Researcher: A tyrosine at the end of a helix marks this site on large ribosomal subunit protein bL17, from the Patescibacteria group. The binder is a nanobody, numbered sequentially along its chain.

Target: MRHRKKKIVLDRKKAPRVALLKNLACQLILYEKIKTTAGKARVLRPLVEKLISRGKIGTLASRRLVASRLPIKSAVKKVFEVLGPRYKERPGGYLRIIKLNPRQGDGAKMALIEFV

Starting nanobody: EVQLVESGGGLVQPGGSLRLSCAASGVTFNDYITGWFRQAPGKGREFVATHTDILGIGRTNYADSVKGRFTISRDNAGNSVYLQMNSLRAEDTAVYYCLFLRFNPNRPLDVYYYWGQGTQVTVSS

Modelled complex:
């Protein structure tokens, strides 16, 4: 029973991808429109839409949840002060994805993701 | 120091019109989000309209309850935002607050929030 790199392995394996998605979510919330790969857009949409739905509720618990998902305080603030109220009467579907031409160089499938 | 001054509120009969203004002083905004929110007595602030002009992409959003009746606009210098309110109804009675969001030029994901003090709109027959 011995020495394990438990925390180091978990942090390295998950942290870079989680940090990327969290930063993209903040960019989408603050700028309301971003270009990214189609794969990232498809993952990002349900994550951000769940956060906007929490923003419509506005309880202390919902604020703590969104703050745990978004590393940037101004993005958390925008979820509750702007986007939640804006979409309060909409039951879901706050984001759309528009296919773009493949990226030059590597041919990656690109998409525009934006708030409706 | 950034200051926001709302004006244009007042008492108006149903079906009437008002034009709200919100002037920002102390800074010129080139990329920003502006908007109007309102608060009726005993209720939380509710969204009315936003105008987003970030990175040359302009877009407006309206609450369903005001679509077709209210129009948000801004001047070319970006110092003022307006809300033209037509066909006013009793349920539009509220204190109207303007909002400016300014991006930090040194840290673009860090945003400053500026709220006005509010202007009363009363729609009563």
């Amino acid at each position: 029973m011995r020495h394990r790199k438990k925390k180091i392995v978990l942090d390295r394996k998950k942290a870079p991808r989680v940090a990327l998605l969290k930063n993209l979510a903040c960019q989408l919330i603050l700028y309301e429109k971003i270009k990214t790969t189609a794969g990232k857009a498809r993952v990002l949409r349900p994550l951000v839409e769940k956060l906007i739905s929490r923003g419509k509720i506005g309880t202390l618990a919902s604020r703590r949840l969104v703050a745990s998902r978004l590393p940037i305080k101004s993005a958390v603030k925008k979820v509750f002060e702007v986007l939640g109220p804006r979409y309060k009467e909409r039951p879901g579907g706050y984001l759309r994805i528009i296919k773009l031409n493949p990226r030059q160089g590597d041919g990656a499938k690109m998409a525009l993701i934006e708030f409706v | 120091e950034v200051q926001l001054v709302e004006s244009g509120g007042g008492l108006v009969q149903p079906g009437g019109s008002l034009r709200l203004s919100c002037a920002a002083s102390g800074v010129t905004f080139n990329d920003y989000i502006t908007g109007w929110f309102r608060q009726a007595p005993g209720k939380g602030r509710e969204f009315v309209a936003t105008h987003t002009d970030i990175l040359g992409i302009g877009r407006t959003n309206y609450a369903d309850s005001v679509k077709g009746r209210f129009t948000i606009s801004r001047d070319n210098a970006g110092n003022s935002v307006y809300l033209q309110m037509n066909s006013l109804r009793a349920e539009d009675t509220a204190v109207y607050y303007c909002l400016f969001l300014r991006f930090n030029p040194n840290r673009p994901l860090d945003v400053y929030y500026y709220w006005g003090q509010g202007t009363q709109v009363t729609v009563s027959s």

How does it sit?

Modeller: These structures and binding outcomes are all computed, with no experiment behind them. The nanobody's CDR3 loop covers that tyrosine, target Tyr31, and the helical surface around Leu30 and Lys78. CDR2 and the framework reach toward target Lys33, Arg86 and the C-terminus.

Researcher: What does the swap L99T do in CDR3?

Modeller: It is predicted to weaken binding greatly. Binder Leu99 only grazes target Val82, yet the threonine candidate has no reliable docking position. So faint a contact doesn't explain the loss; perhaps leucine supports the loop.

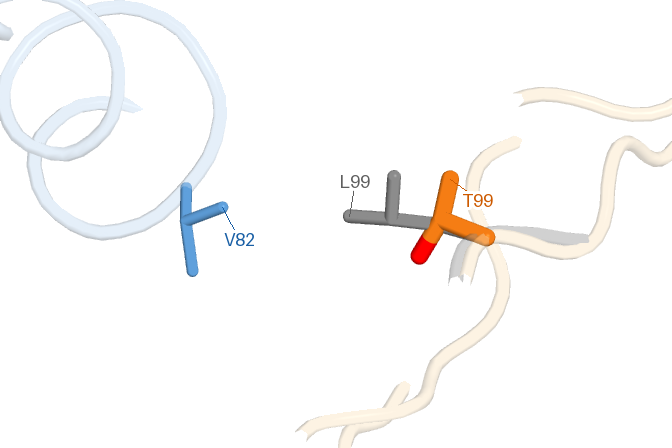
L99T near target Val82, overlaid on the earlier pose, with the old side chain gray, the new one orange and target residues blue. Here and below, any dashes link polar atoms that lie close in one sampled model; the text counts only contacts that most of the models share.

Researcher: And F103D, further along CDR3?

Modeller: Expect a large drop in affinity. Binder Phe103 rests against target Leu30 and Tyr31, while aspartate leaves the complex uncertain. Burying a charge against that nonpolar patch is probably costly.

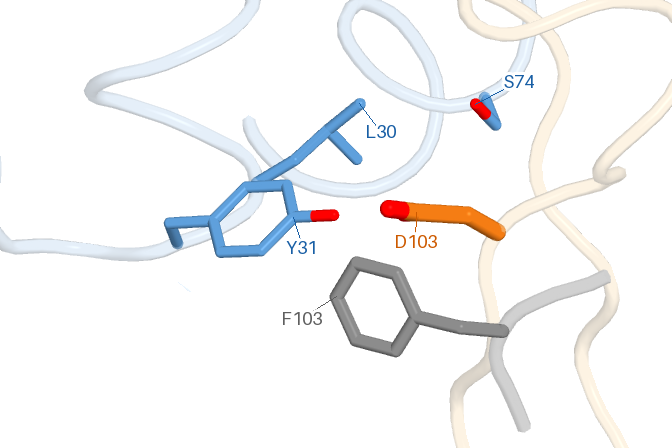
F103D overlaid on the earlier pose, with target Leu30, Tyr31 and Ser74.

Researcher: What about I57V in CDR2, with L101Y and F103W in CDR3?

Modeller: Together they are expected to hurt badly. The original side chains lie against target Lys33, Lys78 and the Leu30–Tyr31 patch, respectively. This candidate finds no convincing fit, and no single swap can be blamed.

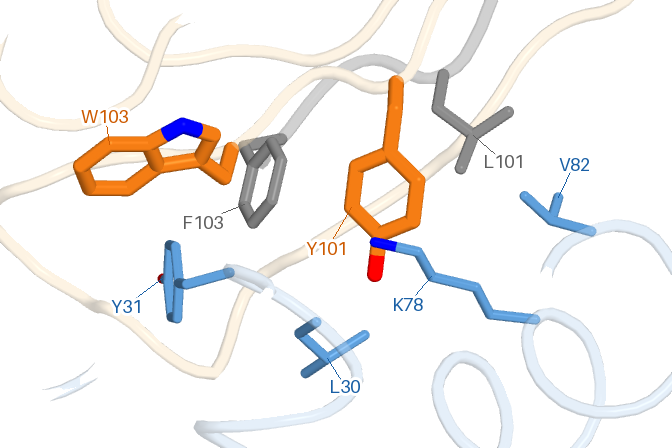
L101Y and F103W with target Leu30, Tyr31, Lys78 and Val82.

Researcher: Suppose CDR2 takes T50L and T52N, and CDR3 takes L99R.

Modeller: Binding is predicted to weaken sharply. Binder Thr50 hydrogen-bonds to target Arg86, which leucine's side chain cannot do, while Thr52 and Leu99 hardly meet the target. Losing that bond or adding a charge at 99 might matter, but there is no dependable structure to tell.

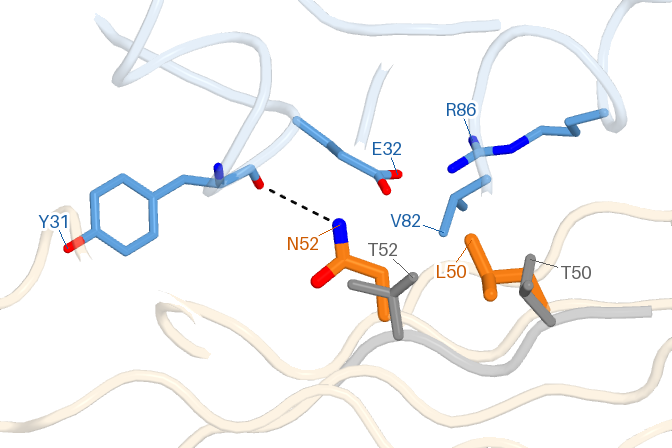
T52N and T50L with target Tyr31, Glu32, Val82 and Arg86.

Researcher: How do T52Y, I57S and L101Y fare?

Modeller: They are expected to reduce affinity. Binder Tyr52 bonds to the target's Tyr31 backbone and leans on Tyr31 and Lys33. Ser57 trades packing on target Lys33 for a hydrogen bond, and Tyr101 reaches Val82 as well as Lys78. However, binder Phe47, Asn61 and Leu109 lose packing on target Pro85, Arg86 and Leu30, respectively, so the gains may cost fit elsewhere.

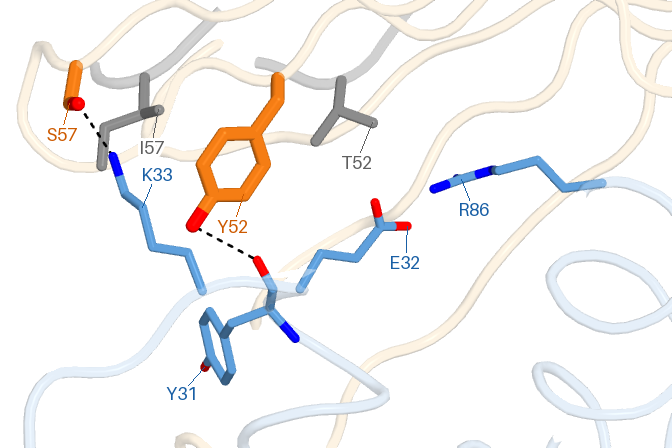
T52Y and I57S with target Tyr31, Glu32, Lys33 and Arg86.

Researcher: What of I33T in CDR1, with T50R and L55M in CDR2?

Modeller: That candidate is predicted to bind far more weakly. Binder Ile33 originally touches target Glu32, and Leu55 has no lasting contact. Arginine at 50 would replace Arg86's hydrogen-bond partner with a like charge, a plausible but unisolated cause, since no clear binding mode emerges.

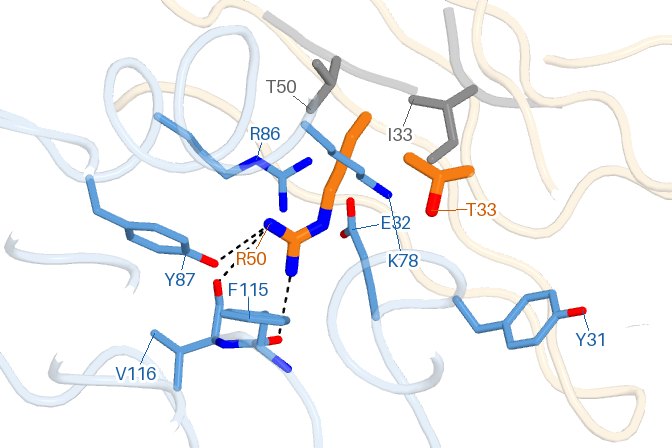
T50R and I33T with target Tyr31, Glu32, Lys78, Arg86, Tyr87, Phe115 and Val116.

Researcher: And F103L alone?

Modeller: This is expected to hurt considerably. The ring against target Leu30 and Tyr31 is gone, and the nanobody cannot be placed with confidence. Leucine is nonpolar too, so the patch seems to need a broad aromatic face.

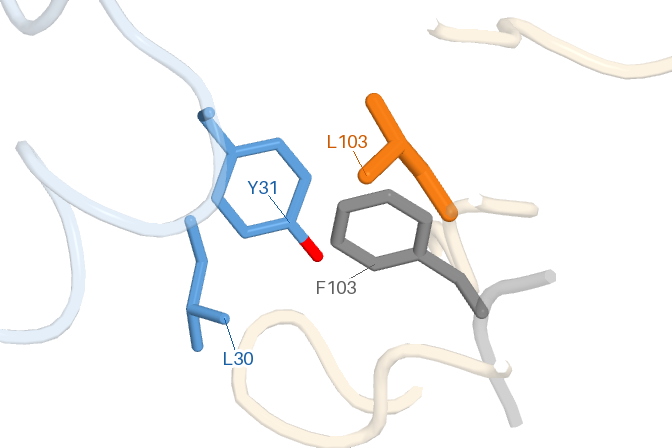
F103L with target Leu30 and Tyr31.

Researcher: What happens with Y113F in CDR3?

Modeller: It is predicted to strengthen binding greatly, and becomes the running best. Binder Tyr113 hydrogen-bonds to the backbone of target Ser74 and Lys78 and packs against Lys77 and Lys78. Phenylalanine gives up the bonds but nestles against all of those residues. Without the hydroxyl, the ring may sit better along the lysines' hydrocarbon stems.

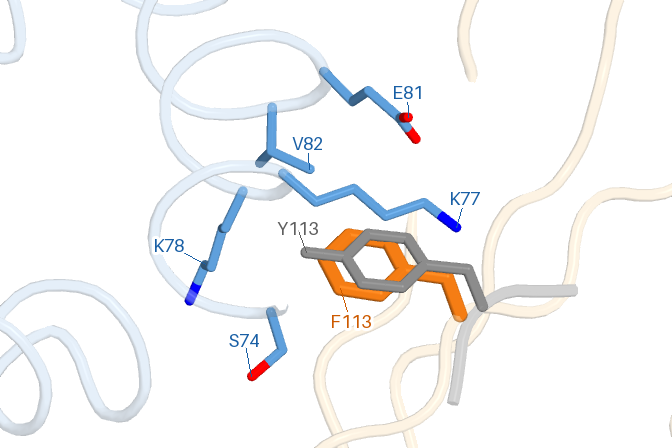
Y113F with target Ser74, Lys77, Lys78, Glu81 and Val82.

Researcher: On that background, what does T52N do?

Modeller: It is expected to enhance affinity, so the running best now carries Y113F and T52N. Threonine only brushes target Glu32 and Arg86, whereas asparagine's longer amide bonds to the Tyr31 backbone, plausibly anchoring CDR2. Binder Phe37 and Arg59 also gain packing on target Glu81 and Val116, while Ile33 leaves Glu32. This swap was part of an earlier losing combination, which shows how a group can mask a useful change.

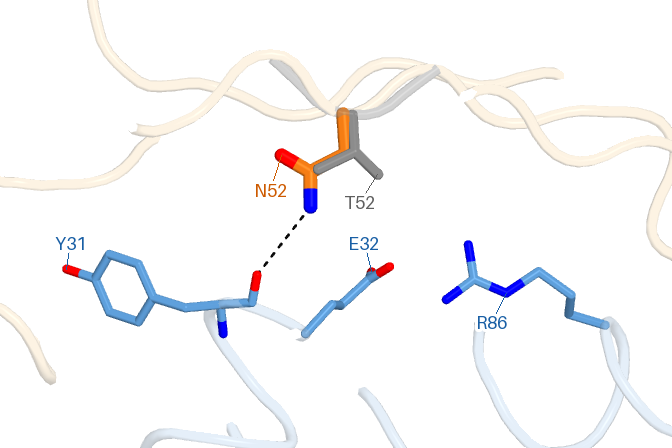
T52N with target Tyr31, Glu32 and Arg86.

Researcher: And Y32F in CDR1?

Modeller: Predicted binding is essentially unchanged, and the running best stands. Neither ring holds a steady target contact, though binder Phe37 slips off target Glu81.

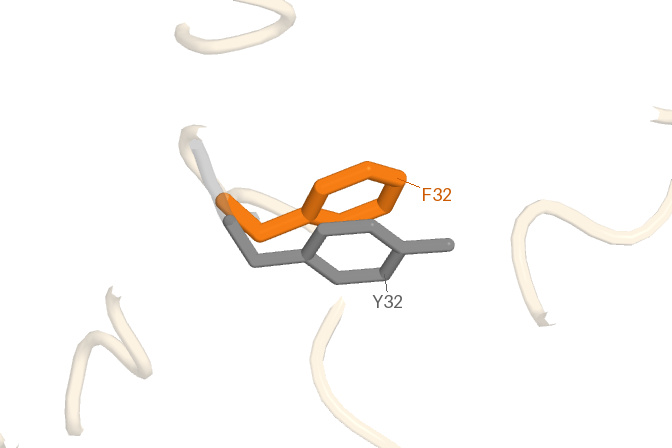
Y32F, with no target residue close enough to draw.

Researcher: What about N52L?

Modeller: A large loss of affinity is expected. Leucine lies against target Glu32 but cannot make asparagine's bond to the Tyr31 backbone. The sizes are similar, so the polar amide is probably what counts.

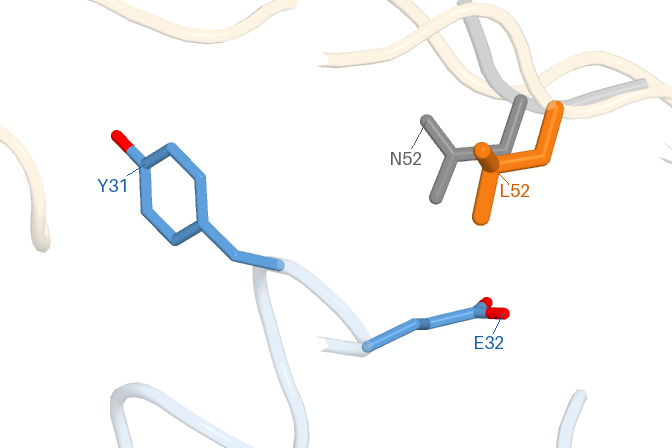
N52L with target Tyr31 and Glu32.

Researcher: How does F103W do by itself?

Modeller: It is expected neither to help nor to hurt, and isn't kept. Tryptophan preserves the packing on target Leu30 and Tyr31 and adds a hydrogen bond to Tyr31, without evident benefit. Either aromatic seems acceptable on this background.

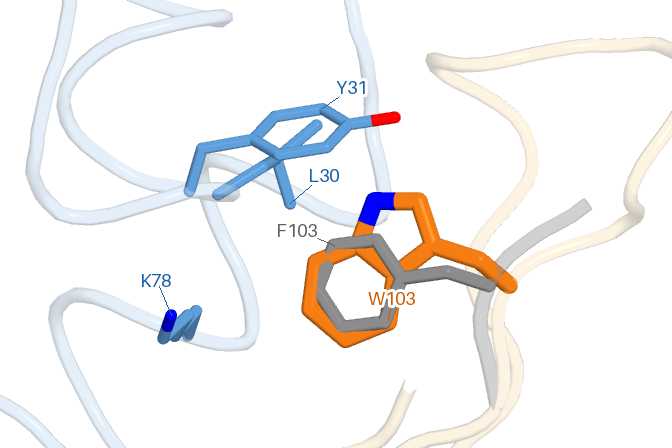
F103W with target Leu30, Tyr31 and Lys78.

Researcher: Consider R59E in CDR2, with L109T and V111Y in CDR3.

Modeller: These are predicted to weaken binding severely. Binder Arg59, though near target Arg96, bonds to the backbone of Phe115 and Val116. Glutamate instead forms a salt bridge with target Lys33 but sits near the like-charged Glu114. Thr109 loses leucine's packing on target Gln27, Leu30 and Ile72. Tyr111 extends valine's contact with Leu30 to Ser74 and Lys78, but binder Phe103 comes off Leu30. Any of these shifts could contribute.

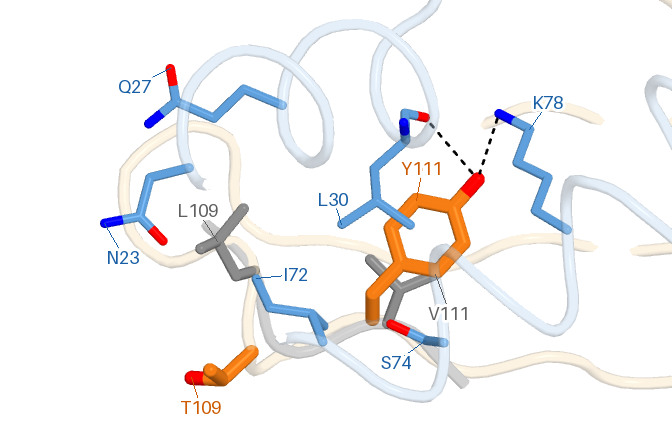
V111Y and L109T with target Asn23, Gln27, Leu30, Ile72, Ser74 and Lys78.

Researcher: And R59S with V111F and F113Y?

Modeller: Affinity is expected to fall steeply. Binder Ser59 lacks arginine's reach to the target's C-terminus. Phe111 covers target Leu30 and Tyr31, and binder Phe103 again loses Leu30, suggesting that a ring at 111 crowds it. Tyr113 regains its backbone bonds but undoes a favorable swap. The separate costs remain unknown.

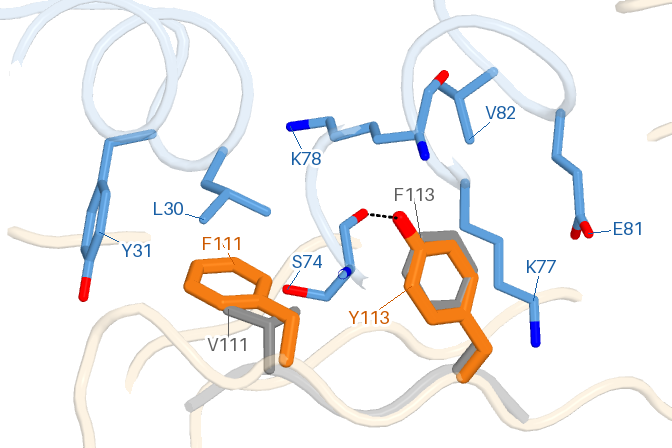
F113Y and V111F with target Leu30, Tyr31, Ser74, Lys77, Lys78, Glu81 and Val82.

Researcher: What does F29Y do in CDR1?

Modeller: It leaves predicted affinity about level, so it is set aside. Neither side chain engages the target consistently. Binder Ile33 regains target Glu32 and Arg59 forms a salt bridge with Glu114, to no net effect.

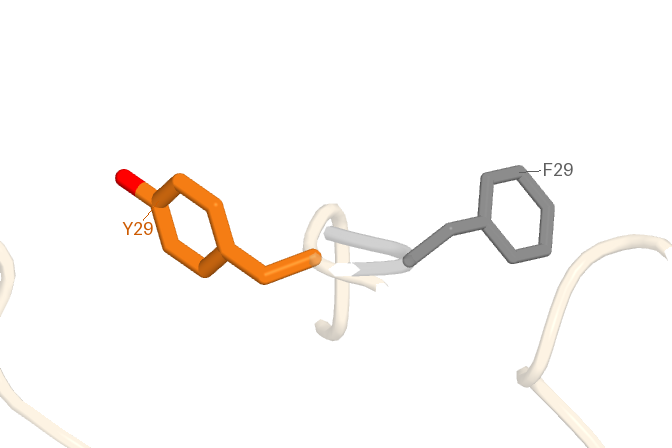
F29Y, with no target residue near enough to show.

Researcher: And L55F in CDR2?

Modeller: No real change in binding is predicted, and the running best holds. Leucine skims target Tyr31 and phenylalanine packs against it, but extra coverage here apparently adds little.

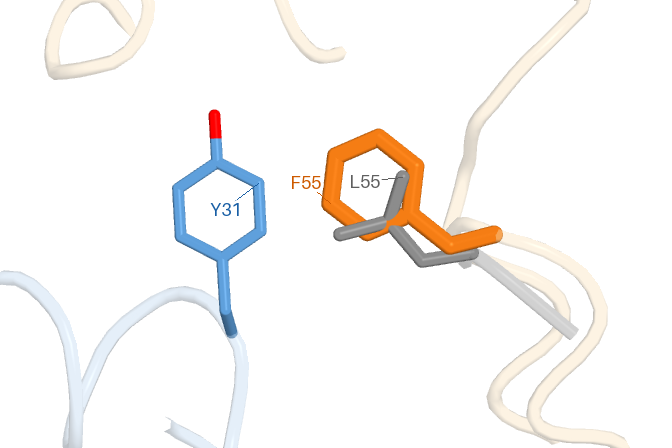
L55F with target Tyr31.

Researcher: How about Y32F together with I54V and I57F in CDR2?

Modeller: The combination is expected to help, and becomes the running best. Binder Phe32 stays clear of the target, Val54 keeps isoleucine's contact with target Tyr31, and Phe57 takes over the packing on Lys33, where a ring could suit the long, charged side chain. Binder Arg59 trades packing on target Val116 for a salt bridge with Glu114, and Phe37 leaves Glu81. Y32F alone was neutral, which points toward the CDR2 swaps without separating them.

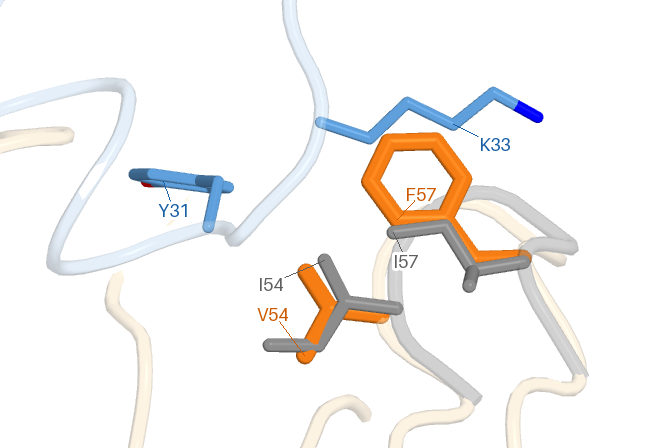
I57F and I54V with target Tyr31 and Lys33.

Researcher: Which candidate is best overall?

Modeller: That one, carrying Y32F, T52N, I54V, I57F and Y113F. Its interface is confidently modelled, and it is predicted to bind far more strongly than the start.

Final nanobody: EVQLVESGGGLVQPGGSLRLSCAASGVTFNDFITGWFRQAPGKGREFVATHNDVLGFGRTNYADSVKGRFTISRDNAGNSVYLQMNSLRAEDTAVYYCLFLRFNPNRPLDVYFYWGQGTQVTVSS

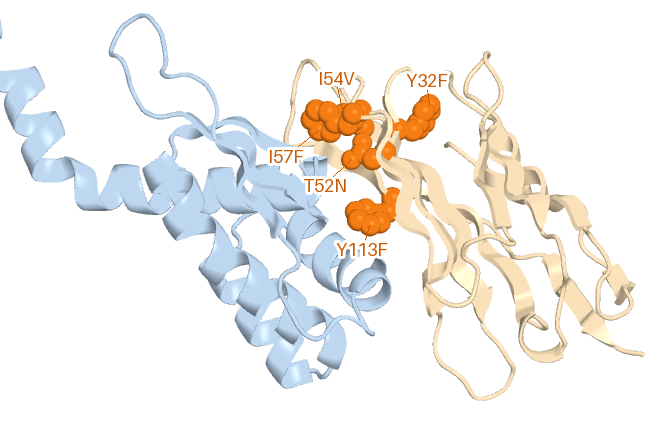
The final complex, with the target pale blue, the binder pale orange and side chains that differ from the start as orange spheres.

Researcher: So what does this target want from a binder?

Modeller: The predictions favor an aromatic at binder 103 against target Leu30 and Tyr31, phenylalanine at 113 along Ser74, Lys77 and Lys78, and asparagine at 52 bonding to the Tyr31 backbone. Single swaps support those choices, and also favor leucine over threonine at 99.

With less direct evidence, they favor binder Thr50 facing target Arg86, Arg59 reaching Glu114 and the C-terminal backbone, and nonpolar side chains at 54, 57, 101, 109 and 111. Framework Phe37, Phe47 and Asn61 complete the interface around target Val82, Pro85 and Arg86.

They argue against aspartate or leucine at binder 103, leucine at 52, tyrosine at 113 and, more tentatively, rings at 111. An added hydrogen bond or a larger side chain is no guarantee of better predicted binding, especially when neighboring residues lose their fit.